# Fitting a minibinder to a winged helix-turn-helix regulator

A site that sets oily side chains beside charged ones poses two problems: a binder must bury the first without stranding the second. The target here was a winged helix-turn-helix transcriptional regulator from an unclassified Escherichia, possibly a single domain of it. All structures and binding outcomes were computed, and none was measured experimentally.

Target sequence: MNTELNFDDETGVLMFGKKSTRLSPKEAALFSSLMHKQQSDSILPRNELAQSVWGERWEVISNNNIQQLILQLRRKIDAVGGPVIIENIYKRGYKMTIHAQGAGNAIRRNLITRFVSLILNFI

Starting binder: PESLEELLEELRRLDRDPNPDREELLSLMIRFLRYMIENPDPDFDAFEFAYRKLRRIIRKVRAQQ

Predicted complex (target, then binder):
Amino acid sequence: MNTELNFDDETGVLMFGKKSTRLSPKEAALFSSLMHKQQSDSILPRNELAQSVWGERWEVISNNNIQQLILQLRRKIDAVGGPVIIENIYKRGYKMTIHAQGAGNAIRRNLITRFVSLILNFI
Amino acid sequence: PESLEELLEELRRLDRDPNPDREELLSLMIRFLRYMIENPDPDFDAFEFAYRKLRRIIRKVRAQQ
């Protein structure tokens, strides 16, 4: 069962289950930066986001440009049905949360509990 | 370390046994549990299958007791 979100940073292809989409270069840079922060449950600060996506031009990038890019990325994630939330954290930046990891962990814990019960009832 | 394929092979053997051994069944259940604890991304469908099959084998063992 392939229910994990997968991203290929060389090709820009985002995949969930049997659905896939290609991210634009800017969308891929944004997604990579959000994924990196997500590994430590951290916020991607606005300036760091702009630097990651626009490089040397980051200081002239408007909040509207960032908001449009976030919207475009959300649409692409929704297109593959990815269980991802990108939140605007007021005065701090953006944070990505992946719910598929939590759902898979709950299923695993349930199975562990059921196997433990099976053993205990058999002893 | 023991693979999922090895565990499933043992499960199929016990399922075919008309008189499954109680100690072998218990050992197998513990080994499935250990594998699941040690593997963060197990094949959940395989474990659902194993769970149902083990319940069936348990009933067979109990009917012999």

Residues numbered up to 65 below are the binder's, and all higher numbers are the target's. Each round modified the current lead, initially the starting design, and was compared with it.

## The target's hydrophobic helix

Round 1 made I30V + L33A in binder helix 2. Ile30 had grazed Ile119, while Leu33 lay against Ile112, Val116 and Ile119. The predicted effect was negative. Val30 still grazed Ile119, but Ala33 only brushed Phe115 and Ile119, suggesting that a methyl group was too short for this surface.

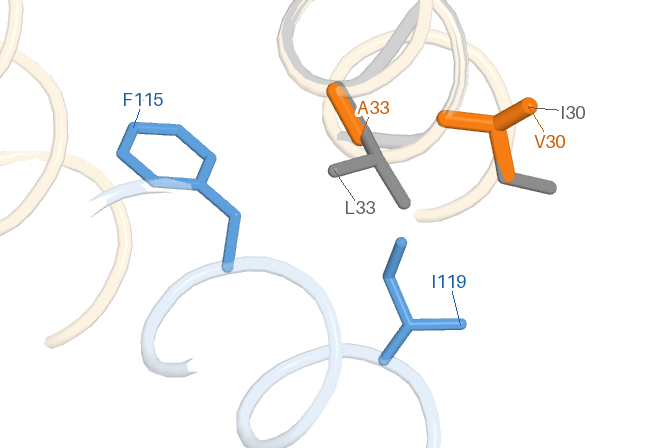
I30V + L33A near target Phe115 and Ile119, with old side chains gray, new ones orange and target residues blue. Here and below, any dashes link polar atoms that lie close in one sampled model; only those that persist from model to model count as bonds in the text.

Round 2 combined M29F + M36Q + P42Q + F47Y. Met29 had touched Leu118, Ile119 and Phe122; Met36, Leu111, Ile112 and Phe115; Pro42, Arg108; and Phe47, Leu111 and Phe115. The modelled interaction became much weaker. No reliable pose emerged, so blame on added bulk or polarity remained conjecture.

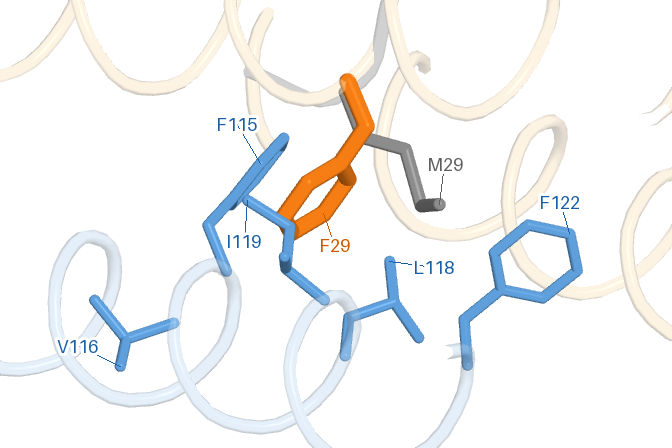
M29F, overlaid on the earlier pose, near target Phe115, Leu118, Ile119 and Phe122.

Round 3 tried M36A + F44K + E48Y. Besides Met36, this replaced Phe44, which covered Gly104, Ile107, Arg108 and Leu111, and Glu48, which paired with Arg114. Predicted affinity hardly moved. Ala36 kept only a backbone hydrogen bond to Arg108, and Lys44 only Ile107. Tyr48 hydrogen-bonded to Asn110 and rested on Leu111 and Arg114, perhaps offsetting those losses.

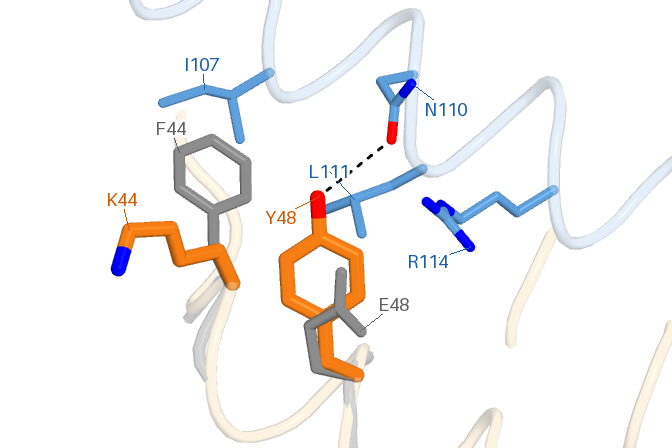
F44K and E48Y with target Ile107, Asn110, Leu111 and Arg114.

## Around Arg74 and Asp78

Round 4 introduced D45N + R52D in helix 3, where neither original residue had a steady partner. The pair was expected to enhance affinity and became the current lead. Asn45 lay against Arg74 and hydrogen-bonded to Asp78 and the backbone of Val84 and Ile86. Asp52 formed a salt bridge with Arg74 and touched Asn88. Both substitutions plausibly relieved repulsion, removing an acid near Asp78 and a base near Arg74.

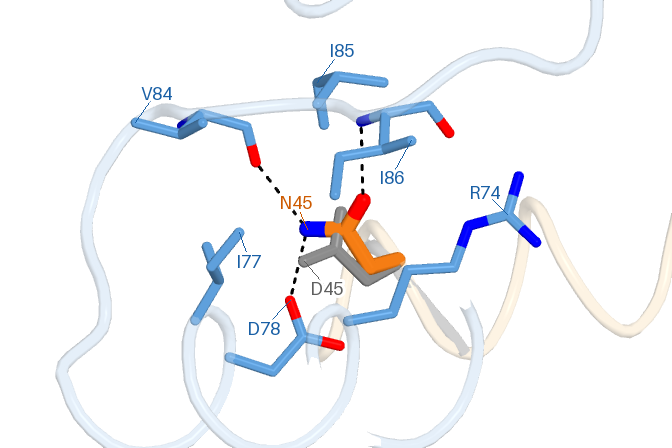
D45N among target Arg74, Asp78, Val84 and Ile86.

In round 5, M36L + N45D altered Met36's hydrophobic contacts and Asn45's hydrogen-bond network. The computed effect was neutral, and the lead stayed. Leu36 held Leu111 and Ile112 but not Phe115, while Asp45 had no steady contact. Either Asp52 explained much of the previous gain or Leu36 compensated.

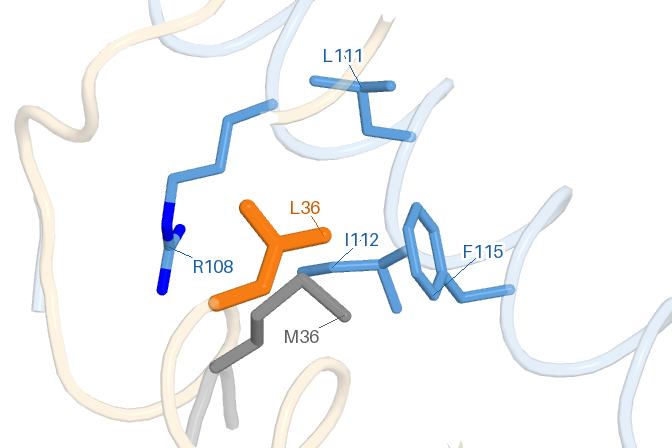
M36L beside target Arg108, Leu111, Ile112 and Phe115.

Round 6 paired R12K + F44E. Arg12 had sat near the like-charged Arg75, and Phe44 now also touched Ile85. The change was computed to be unfavorable. Lys12 had no steady partner and Glu44 reached only Ile107. Lost ring packing was a likely cost, uncompensated here, unlike perhaps in round 3.

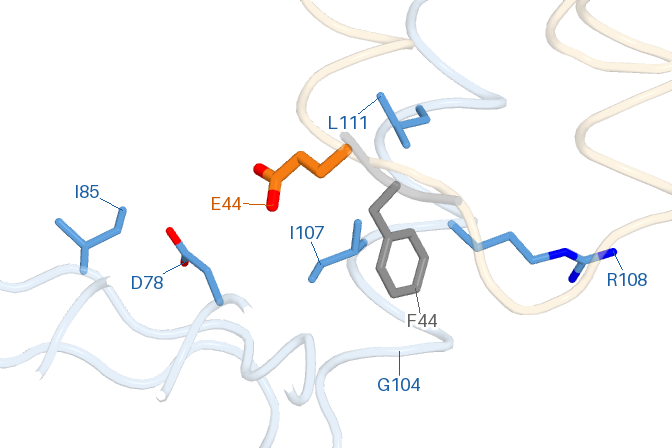
F44E near target Ile85, Gly104, Ile107, Arg108 and Leu111.

## The edges and the connecting loop

Round 7 made F49Y + R62E. Phe49 had rested on Leu71, and Arg62 had hydrogen-bonded to the Asn121 backbone. The modelled interaction strengthened, and both were carried forward. Tyr49 kept Leu71, while Glu62 merely skimmed Asn121 and Phe122. These contacts did not explain the gain.

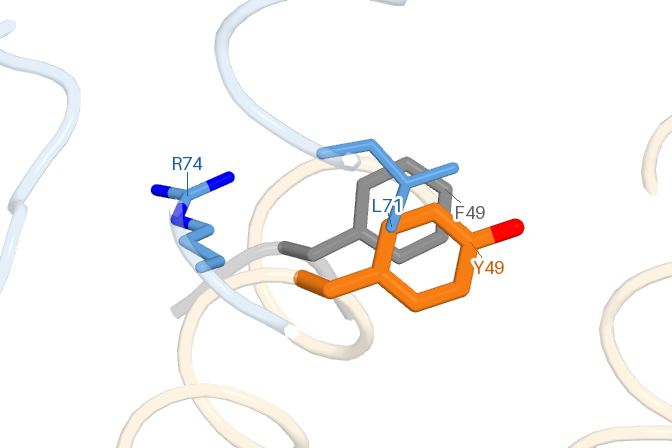
F49Y beside target Leu71 and Arg74.

Round 8 applied R22F + I37V + P40E. Arg22 had lain against Phe122 and bonded to its backbone, Ile37's backbone had bonded to Arg108, and Pro40 had grazed Arg108. The predicted effect was positive, making this the current lead. Phe22 packed against Phe122, while Val37 and Glu40 made only glancing contacts. Aromatic packing or an acid near Arg108 may have helped.

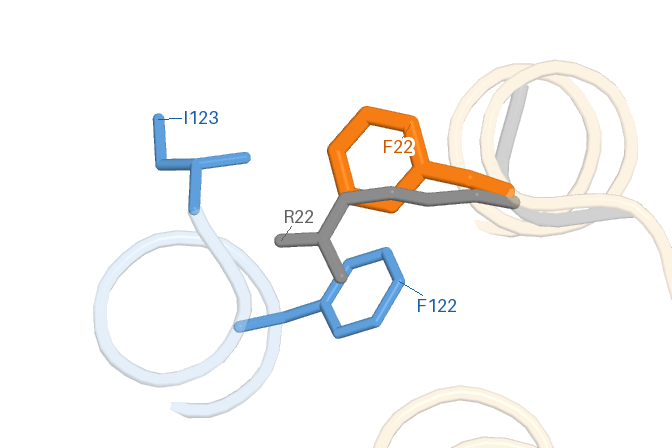
R22F with target Phe122 and Ile123.

Round 9 brought L33A + M36V + A46S + E62Q. Leu33 and Met36 had lined the hydrophobic helix, Ala46's backbone had bonded to Asp78, and Glu62 had skimmed Phe122. The set was expected to reduce affinity sharply. Ala33 again made only light contact, Val36 lost Leu111 and Phe115, Ser46 lost its hydrogen bond, and Gln62 stayed peripheral. Shortening two neighboring side chains probably left the interface underfilled.

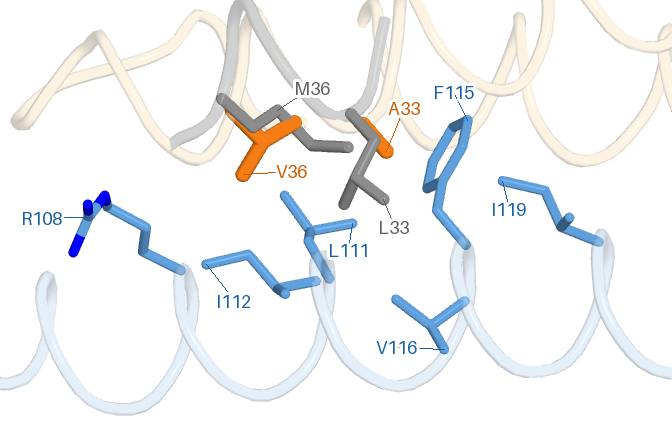
L33A and M36V facing target Leu111, Ile112, Phe115, Val116 and Ile119.

Round 10 tested F22Y + D43A + A50N. Phe22 had touched Phe122, Asp43 had lain against the like-charged Asp78, and Ala50 had grazed Phe115. The result was computed to be strongly unfavorable. Without a dependable pose the cause was unclear, though Asn50 may have crowded polar atoms against Phe115.

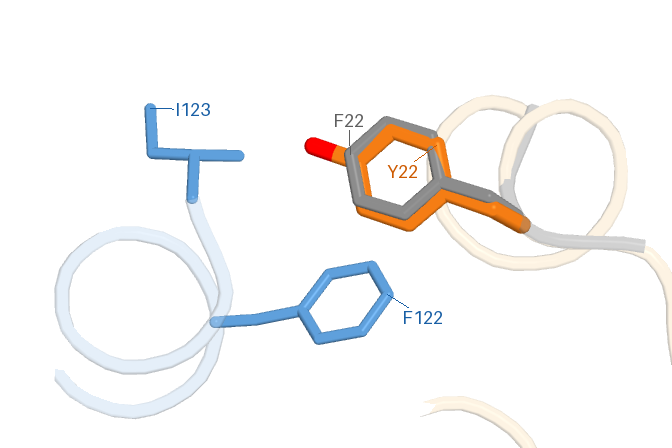
F22Y, overlaid on the earlier pose, near target Phe122 and Ile123.

In round 11, L25Y + P42I replaced Leu25, a partner of Phe122, and loop residue Pro42, which grazed Asp78. Predicted affinity fell steeply. The complex could not be placed with confidence; tyrosine may have been too large, or the loop may have needed proline's rigidity.

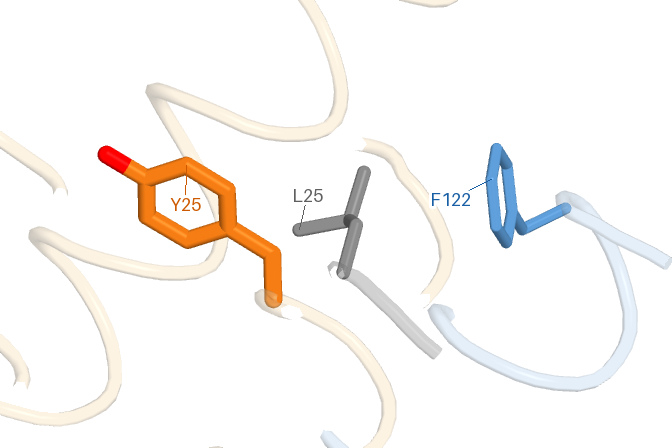
L25Y, overlaid on the earlier pose, beside target Phe122.

## Across helices 2 and 3

Round 12 made F44P + F47M, replacing Phe44's broad contact and Phe47's contact with Leu111. The predicted effect was strongly negative. Met47 retained Leu111, but Pro44 touched only Ile85, and Asn45 lost its backbone bond to Asp78. Proline probably both sacrificed packing and disturbed the start of helix 3.

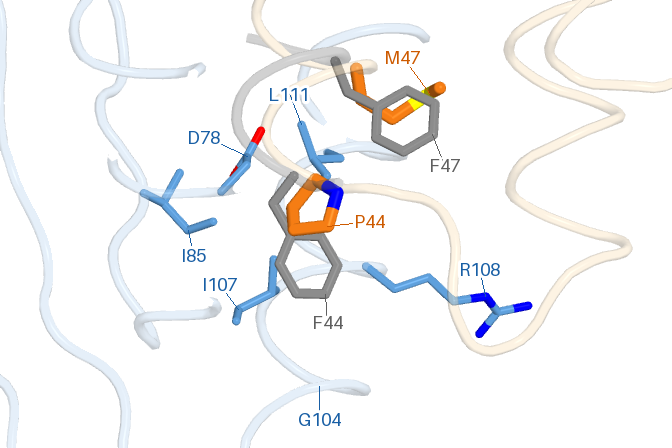
F44P and F47M near target Asp78, Ile85, Ile107, Arg108 and Leu111.

Round 13 combined F22V + L33I + D43M + R59E. Phe22 and Leu33 had met the hydrophobic helix, Asp43 had abutted Asp78, and Arg59 had grazed Tyr90. The combination was computed to be favorable and took over as the current lead. Val22 kept Phe122, Ile33 touched Phe115 and Val116, Met43 lay on Asp78, and Glu59 hydrogen-bonded to Tyr90. Relieved repulsion and the new bond were plausible contributors, though neither was isolated.

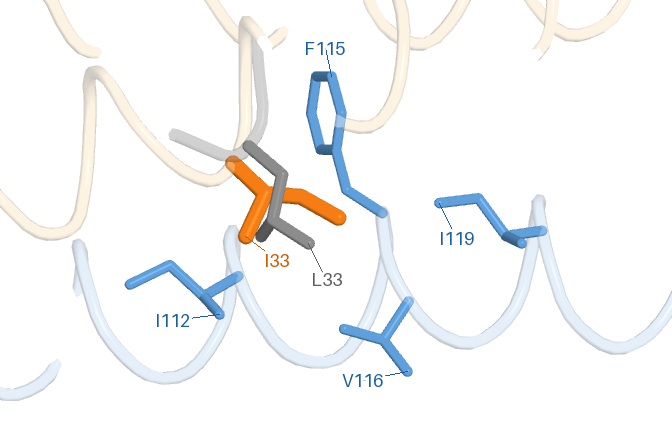
L33I against target Ile112, Phe115, Val116 and Ile119.

Round 14 revisited M36A + F44K, where the old residues together covered the stretch from Gly104 to Phe115. The modelled interaction weakened greatly, leaving no trustworthy pose. This pair had been tolerated in round 3, so Tyr48 may have compensated there, although the surrounding design also differed.

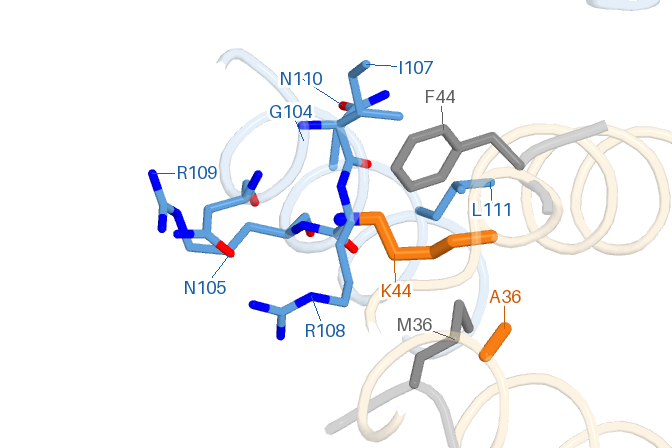
M36A + F44K, overlaid on the earlier pose, near target Gly104, Ile107, Arg108 and Leu111.

Round 15 tried D15N + E48Y + I58A. Asp15 had no steady partner, Glu48 paired with Arg114 while touching Ile85 and Glu87, and Ile58 rested on Leu118 and Phe122. A large loss of affinity was predicted. No convincing pose formed. Since Tyr48 had been accommodated before, truncating Ile58 was the likelier cause.

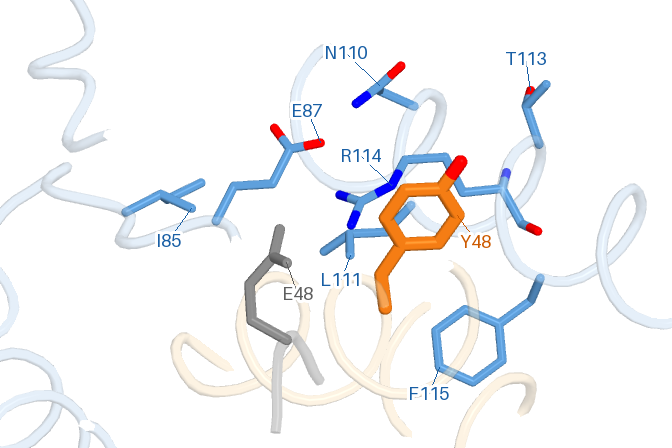
E48Y, overlaid on the earlier pose, near target Ile85, Glu87, Asn110 and Arg114.

Round 16 made V22R + E48Y + K53L. Val22 had touched Phe122, Glu48 had paired with Arg114, and Lys53 had no steady contact. Predicted binding was essentially unchanged, so the lead stayed. Arg22 regained its bond to the Phe122 backbone, and Leu53 stayed unengaged. Tyr48 traded the salt bridge for packing and a bond to Asn110, apparently a fair exchange.

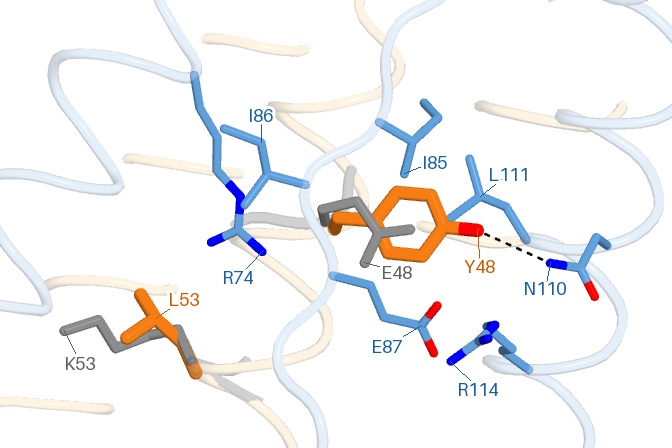
E48Y and K53L with target Ile85, Glu87, Asn110, Leu111 and Arg114.

## What this target wants

The best design came from round 13 and also carried the substitutions of rounds 4, 7 and 8, with valine superseding Phe22. It had a confidently modelled interface and was predicted to bind far better than the start.

Final binder: PESLEELLEELRRLDRDPNPDVEELLSLMIRFIRYMVENEDPMFNAFEYAYDKLRRIIEKVEAQQ

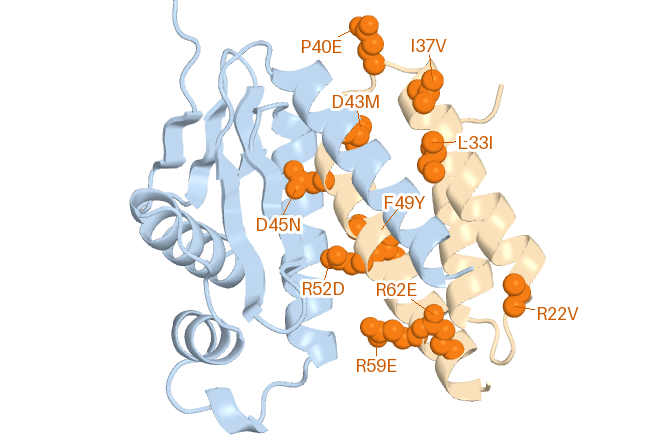
The final complex, with the target pale blue, the binder pale orange and side chains that differ from the start as orange spheres.

The predictions favored substantial nonpolar side chains along the target helix from Ile107 to Phe122: leucine or isoleucine at binder position 33, methionine or leucine at 36, phenylalanine at 44 and isoleucine at 58. Leu25, Met29, Phe32, Phe47 and Tyr51 completed that face, while positions 22 and 48 accepted varied chemistry.

At the polar patch, they favored an acid at 52 facing Arg74, an uncharged residue such as Met43 beside Asp78, and Glu59 bonding to Tyr90. Asn45 made many hydrogen bonds but was not shown to be essential.

They argued against alanine at 33 or 58, proline at 44, and stripping the packing from 36 and 44 without replacing it. Because substitutions always came in groups, these preferences remained inferences.